# Reading side-chain substitutions in a minibinder against an Arthrobacter HPt domain

The binder covered a mostly helical surface of an HPt domain-containing protein from Arthrobacter. Leucine, isoleucine, phenylalanine, valine and methionine side chains formed a hydrophobic patch there, bordered by aspartates and other polar residues.

Target sequence: MAISGSAHPGDPSGDPPGEVASSGPRYGRGLSLGAQELPLLDVSVLEDLEEQLGQPDIAWNFASDYVSMWGLRQSRIVASIGREDRMAALDAVISLKVSSAMVGGLRLAHLAERLEATVRNGDLGEGADLLAGIAVHGRATVKELRLGYMRTHG

Starting binder, 70 residues: LSPKLMKFVDLLEEYGKSDQGKDVAQTFLGHVAAYGNLSEDVLSKVENIHSLTPDEVKALSEEAIEEFAN

Predicted starting complex, target first:
């Protein structure tokens, strides 16, 4: 279990589950544990935007744009990292991070924030796990936006 | 602006740090403009968002939202 140079912001991934820990902390293992994951979608983010602007179509249209763009954003991240283009990778990952935060995609925003740190620091070990997580959780976030928010607010 | 809207504006500033982020901010502000009567000065800045610094993107976002909301 090689845990070298992870792009953690000084915290070794937070506490493992509260059971007696195995021998040594394990980064990446938390990605498969649902109990500690952020929600896929916090609908209150878009609902707050609707309320504050007084025009719900602005929020709804932005969510629609997010759904439409997710595939392209993911492809840009994968391609830029694959060709080792750090500047393009940062550009694409920041776009995912901020757009996810704006629609309330908390889990994906967190994964993107971690990947951003990994790209800035050049750490190889955590990046692959984060890309896999982004793929899986991004599809889930888009589904939740479409079925959980857009269907009931549009 | 309310504290909730200021959090949103702070996210738009982060967009100003990258080209793809500015595209996202431009798209959002375009939706604001479609439902409001924003001044020509604000519309011009949205159109030219790629020439703005992150601080300028934040200021533009505040200005656009304030014009929209009165």
């Amino acid at each position: 279990m090689a845990i070298s140079g992870s792009a953690h912001p000084g915290d070794p991934s937070g506490d493992p589950p509260g059971e007696v820990a195995s021998s040594g902390p394990r980064y990446g293992r938390g990605l498969s544990l649902g109990a500690q994951e952020l929600p896929l979608l916090d609908v209150s983010v878009l609902e707050d935007l609707e309320e504050q602007l007084g025009q719900p179509d602005i929020a709804w249209n932005f969510a629609s744009d997010y759904v439409s763009m997710w595939g392209l954003r993911q492809s840009r991240i994968v391609a830029s990292i694959g060709r080792e283009d750090r500047m393009a990778a940062l550009d694409a990952v920041i776009s995912l991070k901020v757009s996810s935060a704006m629609v309330g995609g908390l889990r994906l925003a967190h994964l993107a924030e971690r990947l951003e740190a990994t790209v800035r620091n050049g750490d190889l070990g955590e990046g692959a796990d984060l890309l896999a997580g982004i793929a899986v959780h991004g599809r889930a976030t888009v589904k939740e936006l479409r079925l959980g928010y857009m269907r009931t607010h549009g | 602006l309310s504290p909730k809207l200021m959090k949103f504006v702070d996210l738009l500033e982060e967009y100003g740090k990258s080209d793809q982020g500015k595209d996202v901010a431009q798209t959002f502000l375009g939706h604001v403009a479609a439902y409001g009567n924003l001044s020509e000065d604000v519309l011009s800045k949205v159109e030219n968002i790629h020439s703005l610094t992150p601080d300028e993107v934040k200021a533009l976002s505040e200005e656009a939202i304030e014009e929209f909301a009165n």

Nothing was measured at the bench: all structures and outcomes here are computed predictions.

In the starting model, binder helix 1 lay along target Gln52, Val98 and Met102, helix 2 ran from target Asp91 past Phe62 to Ile58, and helix 4 reached target Leu53. Each step was made on the incumbent, the best design up to that point, and compared with it. Substitutions always refer to the binder.

## 1. p.Phe8Asn

Bearing p.Phe8Asn, the binder was predicted to bind the target less strongly. Phe8 in helix 1 had rested against target Leu49 and Met102, whereas asparagine only grazed Leu49 and Gln52. A polar amide was probably a poor partner for this greasy surface. The starting design stayed.

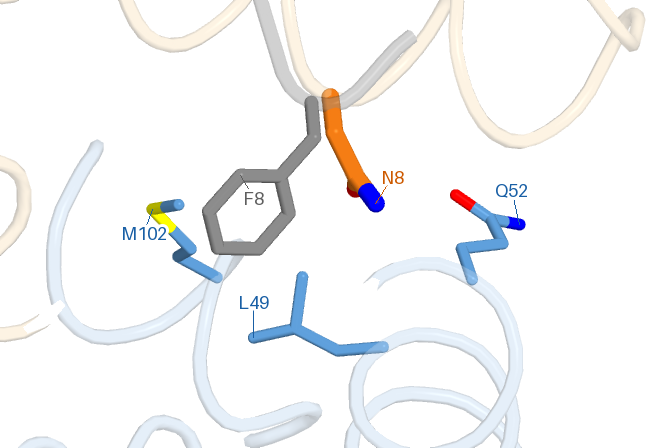
p.Phe8Asn, with the old side chain in gray, the new one in orange, and target Leu49, Gln52 and Met102 in blue. Here and below, any dashes link polar atoms that lie close in one sampled model; the discussion ignores those that don't recur across predictions.

## 2. p.Ser2Leu

Variant p.Ser2Leu behaved in the model as a binder equivalent to the incumbent. Ser2, in the N-terminal loop, had hydrogen-bonded to target Gln52, and leucine leaned on that residue instead. The trade appeared roughly even and was not kept.

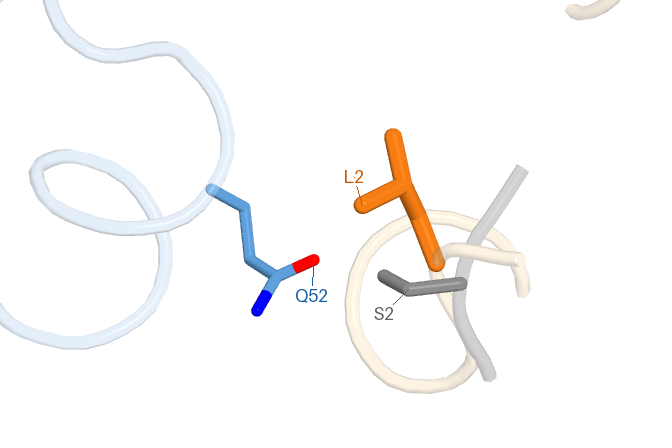
p.Ser2Leu beside target Gln52.

## 3. p.Phe8Val + p.Asp19Gln

Predicted binding after p.Phe8Val + p.Asp19Gln was far better than that of the incumbent, and both were carried forward. Valine only brushed target Leu49 and Met102, where phenylalanine had sat snugly. Gln19, at the start of helix 2, kept the backbone hydrogen bond to target Asp91.

The contacts alone did not explain the gain. Valine may have eased crowding while staying nonpolar, or glutamine may have helped by removing a negative charge near Asp91.

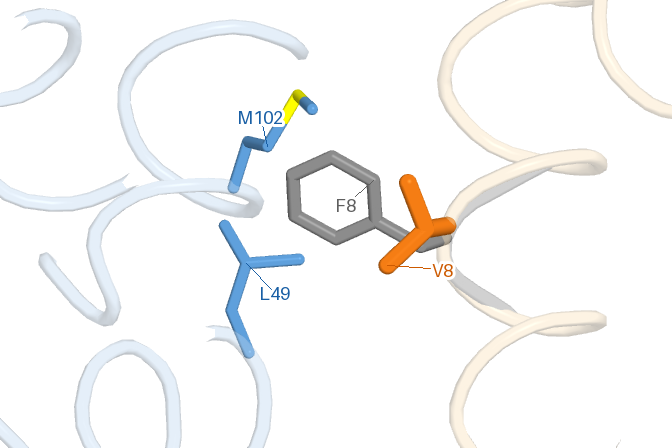
p.Phe8Val with target Leu49 and Met102.

## 4. p.Leu11Trp + p.Ser18Arg

With p.Leu11Trp + p.Ser18Arg, the binder was expected to bind far less strongly. Leu11 in helix 1 had contacted target Val98, Ala101 and Met102, but tryptophan retained only Met102. Arg18, in the following loop, stayed against target Asp91 and Ile94 while bringing its charge near target Arg120.

Binder Ser2, Lys4 and Leu5 also lost contacts, suggesting that the added bulk disturbed the seating of helix 1. Repulsion could have contributed too, and the pair was dropped.

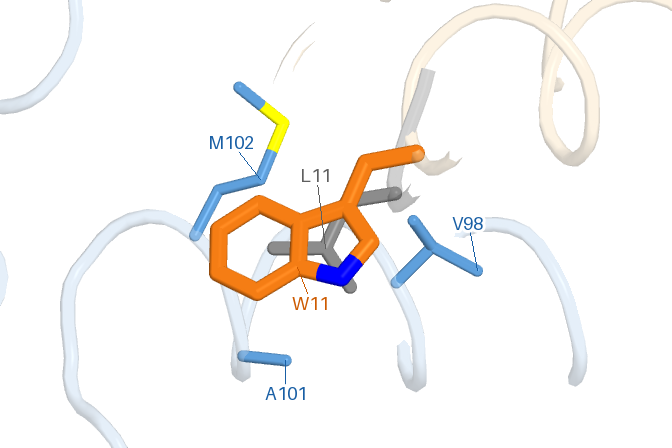
p.Leu11Trp with target Val98, Ala101 and Met102.

## 5. p.Ser18Tyr + p.Phe68Val

Variant p.Ser18Tyr + p.Phe68Val was modelled as a severely compromised binder. Tyr18 kept serine's contact with target Ile94 but lost Asp91. In helix 4, valine hardly reached target Leu53 and Ile58, which Phe68 had covered. Either loss could have mattered, and neither substitution was retained.

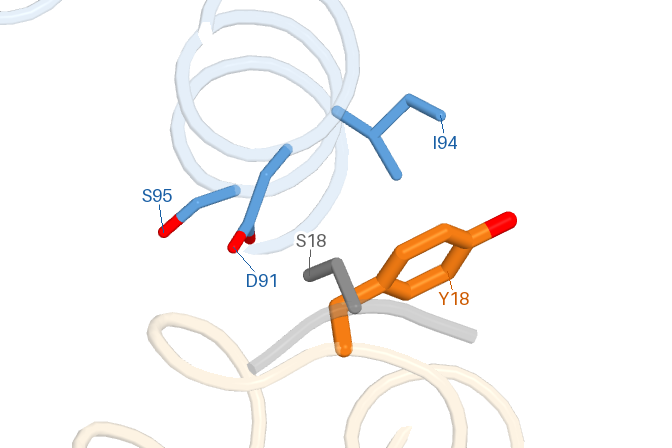
p.Ser18Tyr near target Asp91, Ile94 and Ser95.

## 6. p.Gln19Asp + p.Ala69Leu

Computed binding after p.Gln19Asp + p.Ala69Leu was better than the incumbent's. Restoring Asp19 preserved the backbone hydrogen bond to target Asp91, although it put like charges close together. Ala69 in helix 4 had made no lasting contact, while leucine reached target Leu53. Binder Tyr15 also gained a hydrogen bond to target Ser99.

The added hydrophobic contact was a plausible cause, though it was not tested alone. The new incumbent carried p.Phe8Val + p.Ala69Leu relative to the start.

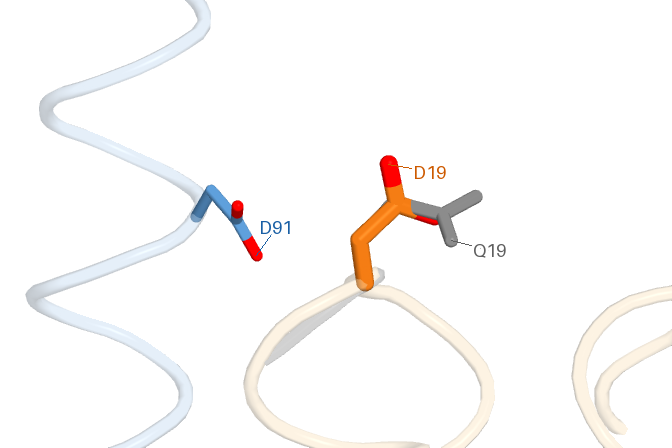
p.Gln19Asp beside target Asp91.

## 7. p.Leu5Phe + p.Phe28Arg

Carrying p.Leu5Phe + p.Phe28Arg, the binder was predicted to bind far less strongly. Leu5 in helix 1 had touched target Gln52 and Leu53, and Phe28 in helix 2 had nestled among target Leu49, Ile58, Phe62 and Met102. The variant could not be placed reliably, so its contacts were unknown. A charge in that hydrophobic site was a likely problem, though the larger residue 5 may also have hurt. The incumbent stood.

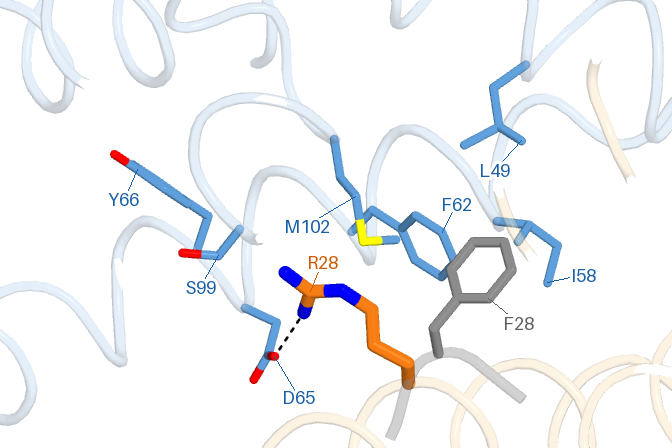
p.Phe28Arg with target residues including Leu49, Ile58, Phe62 and Met102.

## 8. p.Tyr15His + p.Ser18Asp

Variant p.Tyr15His + p.Ser18Asp came out of the prediction as a compromised binder. Tyr15 in helix 1 had lain against target Val98, Ser99 and Met102 and hydrogen-bonded to Ser99; histidine touched only Lys97 and Val98. Asp18 kept target Ile94 but lost serine's hydrogen bonds to target Asp91, and the backbone bond from binder Asp19 went too. Another carboxylate probably suited Asp91 poorly, but the effects could not be separated. Both were discarded.

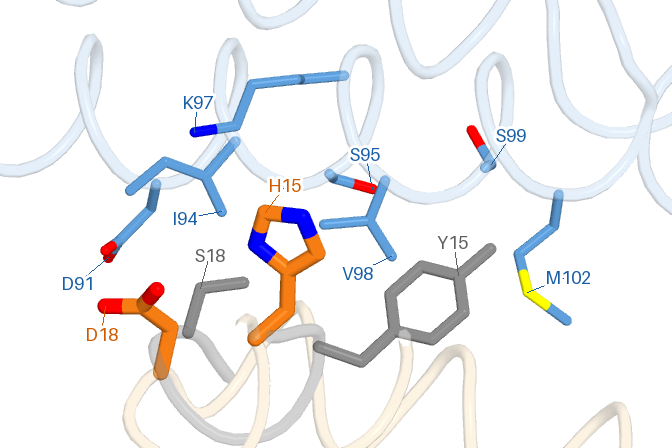
p.Tyr15His + p.Ser18Asp with target residues including Asp91, Ile94, Lys97, Val98 and Ser99.

## 9. p.Leu5Tyr

Modelled binding after p.Leu5Tyr was far worse than that of the incumbent. Tyrosine held on to target Gln52 but lost Leu53, and binder Lys4, Leu11 and Tyr15 also gave up contacts. New interactions from binder Tyr15, Thr27 and Tyr35 did not compensate. The large, polar-tipped ring seemingly fitted less well than leucine, which stayed.

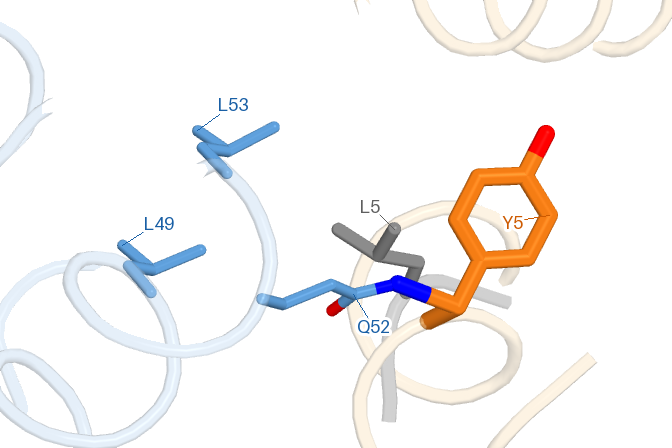
p.Leu5Tyr with target Leu49, Gln52 and Leu53.

## 10. p.Phe28Glu

Bearing p.Phe28Glu, the binder was expected to bind far less strongly. The model found no trustworthy arrangement for the complex. This substitution alone removed the ring from target Leu49, Ile58, Phe62 and Met102, and burying a carboxylate there would presumably have been costly. Phe28 remained.

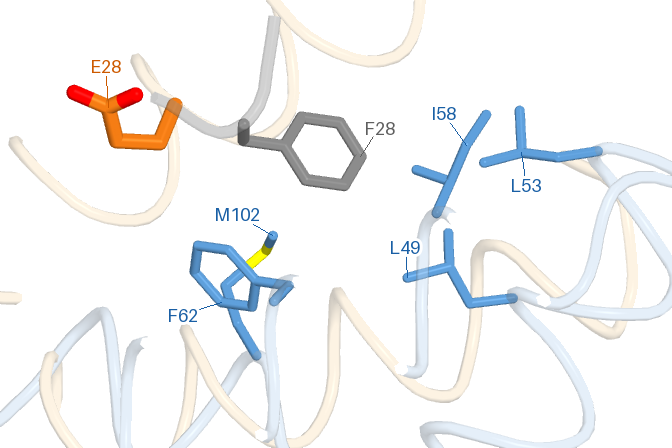
p.Phe28Glu, overlaid on the earlier design's pose, with target Leu49, Leu53, Ile58, Phe62 and Met102.

## 11. p.Tyr35Glu

Variant p.Tyr35Glu was computed to be about equivalent to the incumbent. Tyr35 in helix 2 had contacted target Gln55, Asp57 and Ile58, hydrogen-bonding to Asp57. Glutamate bonded to Gln55 instead and still touched Ile58, perhaps offsetting its proximity to the negative Asp57. It was not adopted.

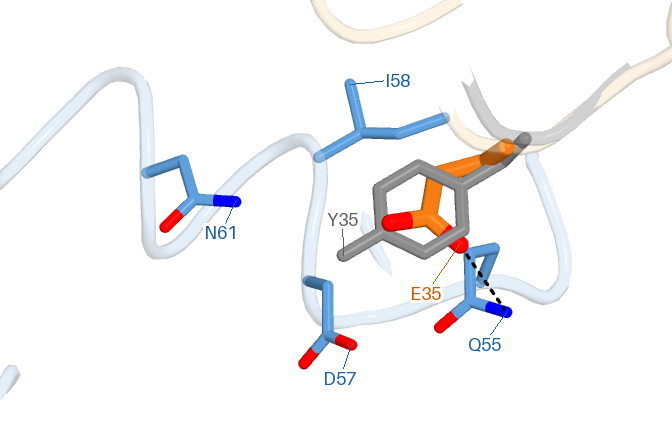
p.Tyr35Glu with target Gln55, Asp57, Ile58 and Asn61.

## 12. p.Ser18Asn + p.Val32Met

Predicted binding after p.Ser18Asn + p.Val32Met fell below the incumbent's. Asparagine still touched target Asp91 but lost serine's hydrogen bonds to it, along with the Ile94 contact. Met32 in helix 2 met target Ile58 as valine had, while binder Tyr35 lost its bond to target Asp57. The disrupted loop bonding was a reasonable suspect, although methionine could not be cleared. Neither was kept.

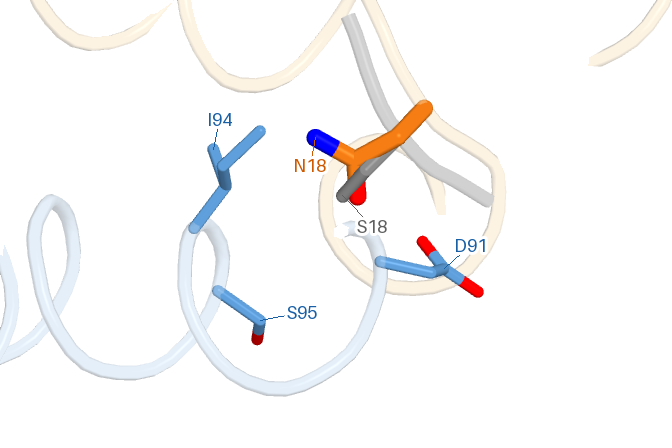
p.Ser18Asn near target Asp91, Ile94 and Ser95.

## 13. p.Phe28Leu + p.His31Ile

With p.Phe28Leu + p.His31Ile, the binder bound far less strongly in the model. Of the partners of Phe28, leucine retained only target Phe62. Ile31, a turn further along helix 2, contacted target Ile58, Asn61 and Phe62 but could not replace histidine's hydrogen bond to Asp65. The binder shifted, and its Leu5 and Leu11 lost contacts. Leucine may have been too small for the site, though the pairing left that uncertain. The incumbent was unchanged.

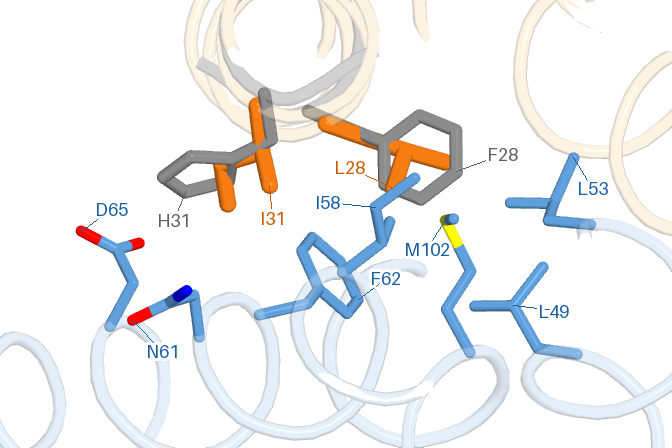
p.Phe28Leu + p.His31Ile with target residues including Ile58, Asn61, Phe62 and Asp65.

## 14. p.Tyr15Ala

Variant p.Tyr15Ala behaved as an improved binder in the prediction and became the incumbent. Alanine kept only target Val98, giving up Met102 and the hydrogen bonds to Ser99, and binder Leu11 lost its own contact with Val98. In exchange, binder Glu14 reached target Lys97, albeit near the like-charged Glu116, and binder Gln20 gained a hydrogen bond to target Asp91.

Removing the ring may have let its neighbours settle more favorably. A side chain with many contacts was evidently not always the best occupant.

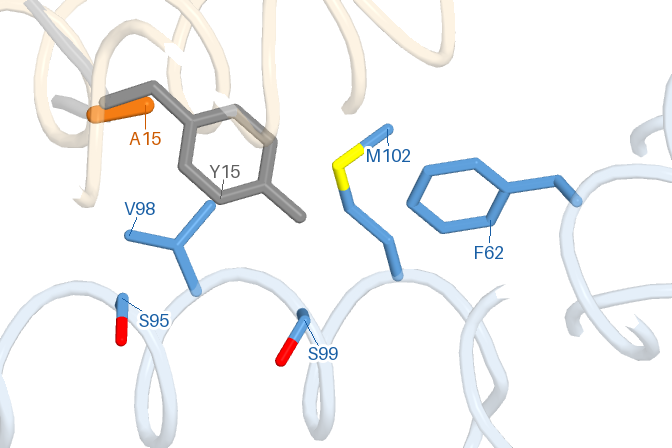
p.Tyr15Ala with target Phe62, Ser95, Val98, Ser99 and Met102.

## 15. p.Thr27His

Computed binding after p.Thr27His was on par with that of the incumbent. Thr27 in helix 2 had rested on target Phe62 and Asp65, whereas histidine only skimmed Asp65. Those contacts apparently contributed little, and threonine stayed.

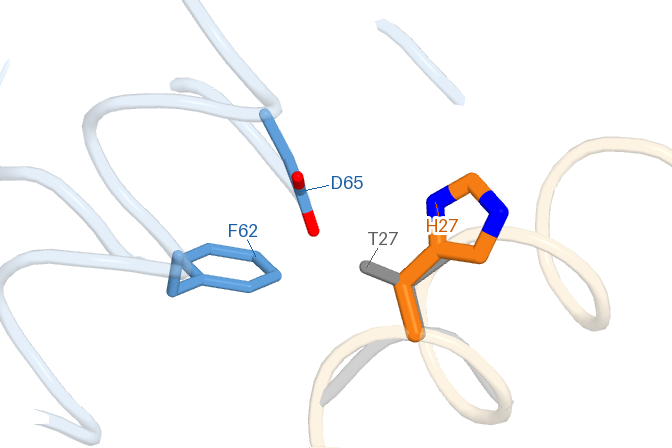
p.Thr27His with target Phe62 and Asp65.

## 16. p.Lys4Arg

Bearing p.Lys4Arg, the binder was predicted to bind with essentially unchanged strength. In helix 1, arginine reproduced lysine's salt bridge to target Asp48 and its contact with Gln52. Either cation seemed adequate, and lysine was retained.

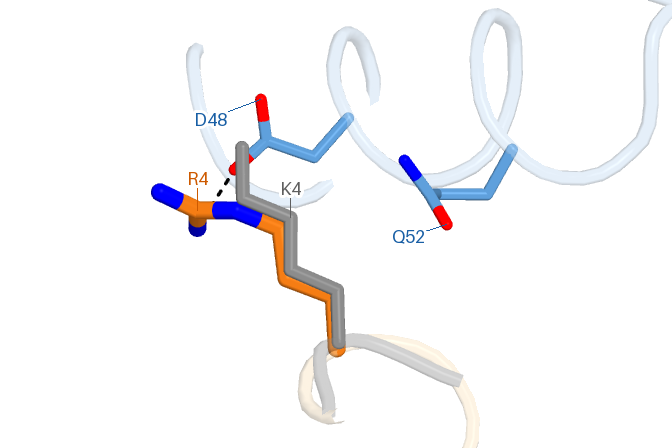
p.Lys4Arg with target Asp48 and Gln52.

## 17. p.Val8Leu + p.Asp19Gln

Variant p.Val8Leu + p.Asp19Gln was modelled as roughly the incumbent's equal. Leucine sat more firmly against target Met102 than valine had, and glutamine removed the like charge near target Asp91 while keeping the backbone bond. However, binder Leu5 lost target Leu53. Gains and losses may have cancelled, and the pair was set aside.

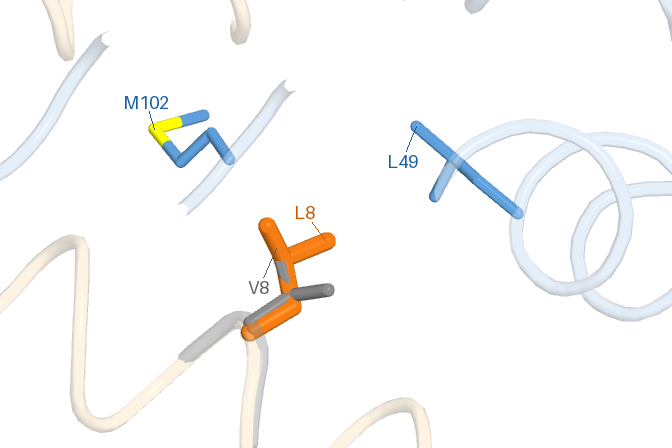
p.Val8Leu with target Leu49 and Met102.

## 18. p.Tyr35Asn

Expected binding after p.Tyr35Asn was about level with the incumbent's. Asparagine kept target Gln55 and Ile58 but lost Asp57 and the hydrogen bond that tyrosine made to Asn61 in this incumbent. As with glutamate, the ring appeared dispensable, but the substitution was not carried forward.

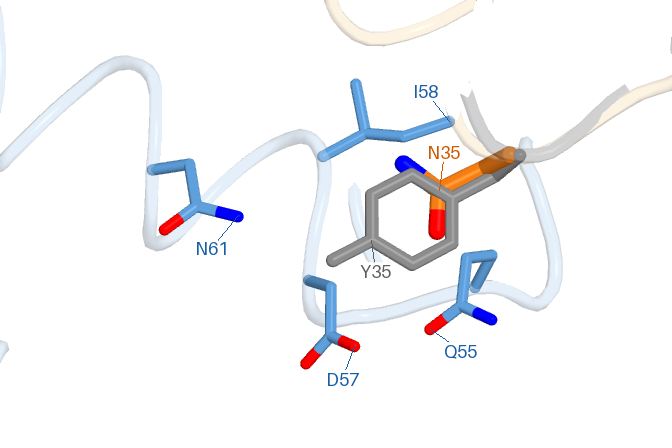
p.Tyr35Asn with target Gln55, Asp57, Ile58 and Asn61.

## 19. p.His31Arg + p.Leu69Ser

With p.His31Arg + p.Leu69Ser, the binder's predicted binding strength was about unchanged. Arginine replaced histidine's hydrogen bond to target Asp65 with a salt bridge, keeping Asn61 but losing Ile58 and Phe62. Serine gave up target Leu53, and binder Phe28 lost target Ile58. The salt bridge may have balanced the reduced packing. The incumbent stayed.

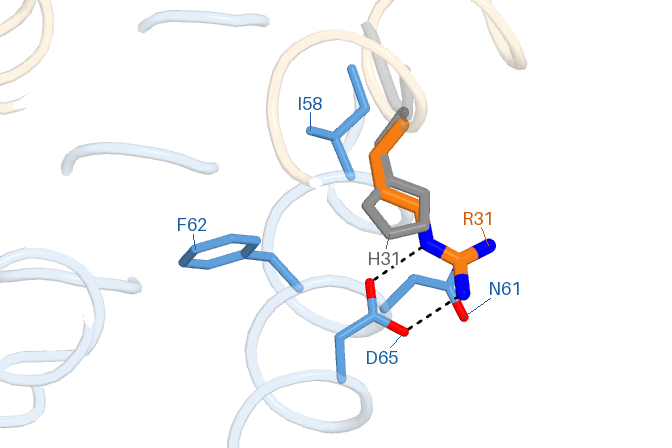
p.His31Arg with target Ile58, Asn61, Phe62 and Asp65.

## The best design and what the target wanted

The best design was the incumbent from step 14, carrying p.Phe8Val + p.Tyr15Ala + p.Ala69Leu. It was predicted to bind far better than the start, with a confidently modelled interface.

Final sequence: LSPKLMKVVDLLEEAGKSDQGKDVAQTFLGHVAAYGNLSEDVLSKVENIHSLTPDEVKALSEEAIEEFLN

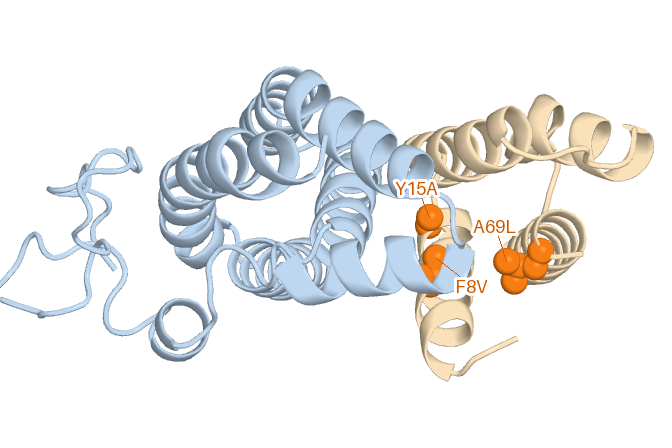
The final complex, with the target in pale blue, the binder in pale orange, and side chains that differ from the start as orange spheres.

The predictions favored well-fitted nonpolar coverage of the target's hydrophobic patch. On the binder, that meant phenylalanine at 28, leucines at 5 and 11, and Phe68 and Leu69 against target Leu53. Single substitutions supported positions 5 and 28, while the evidence for the others came from pairs. Bigger was not always better: the leading variants had valine or leucine at 8, and alanine outranked tyrosine at 15.

At the polar border, the favored designs engaged target Asp91 through binder Ser18, Gln20 and the backbone of residue 19. Every variant replacing Ser18 fared worse, though each carried a second substitution. The favored designs also had a cation at 4 for target Asp48 and a hydrogen-bond donor or cation at 31 for target Asp65. Binder positions 2, 27 and 35 tolerated what was tried.

The predictions argued most directly against charge at binder position 28, tyrosine at 5 and a polar amide at 8. More tentatively, they disfavored extra bulk at 11 or 18 and smaller side chains at 28 or 68.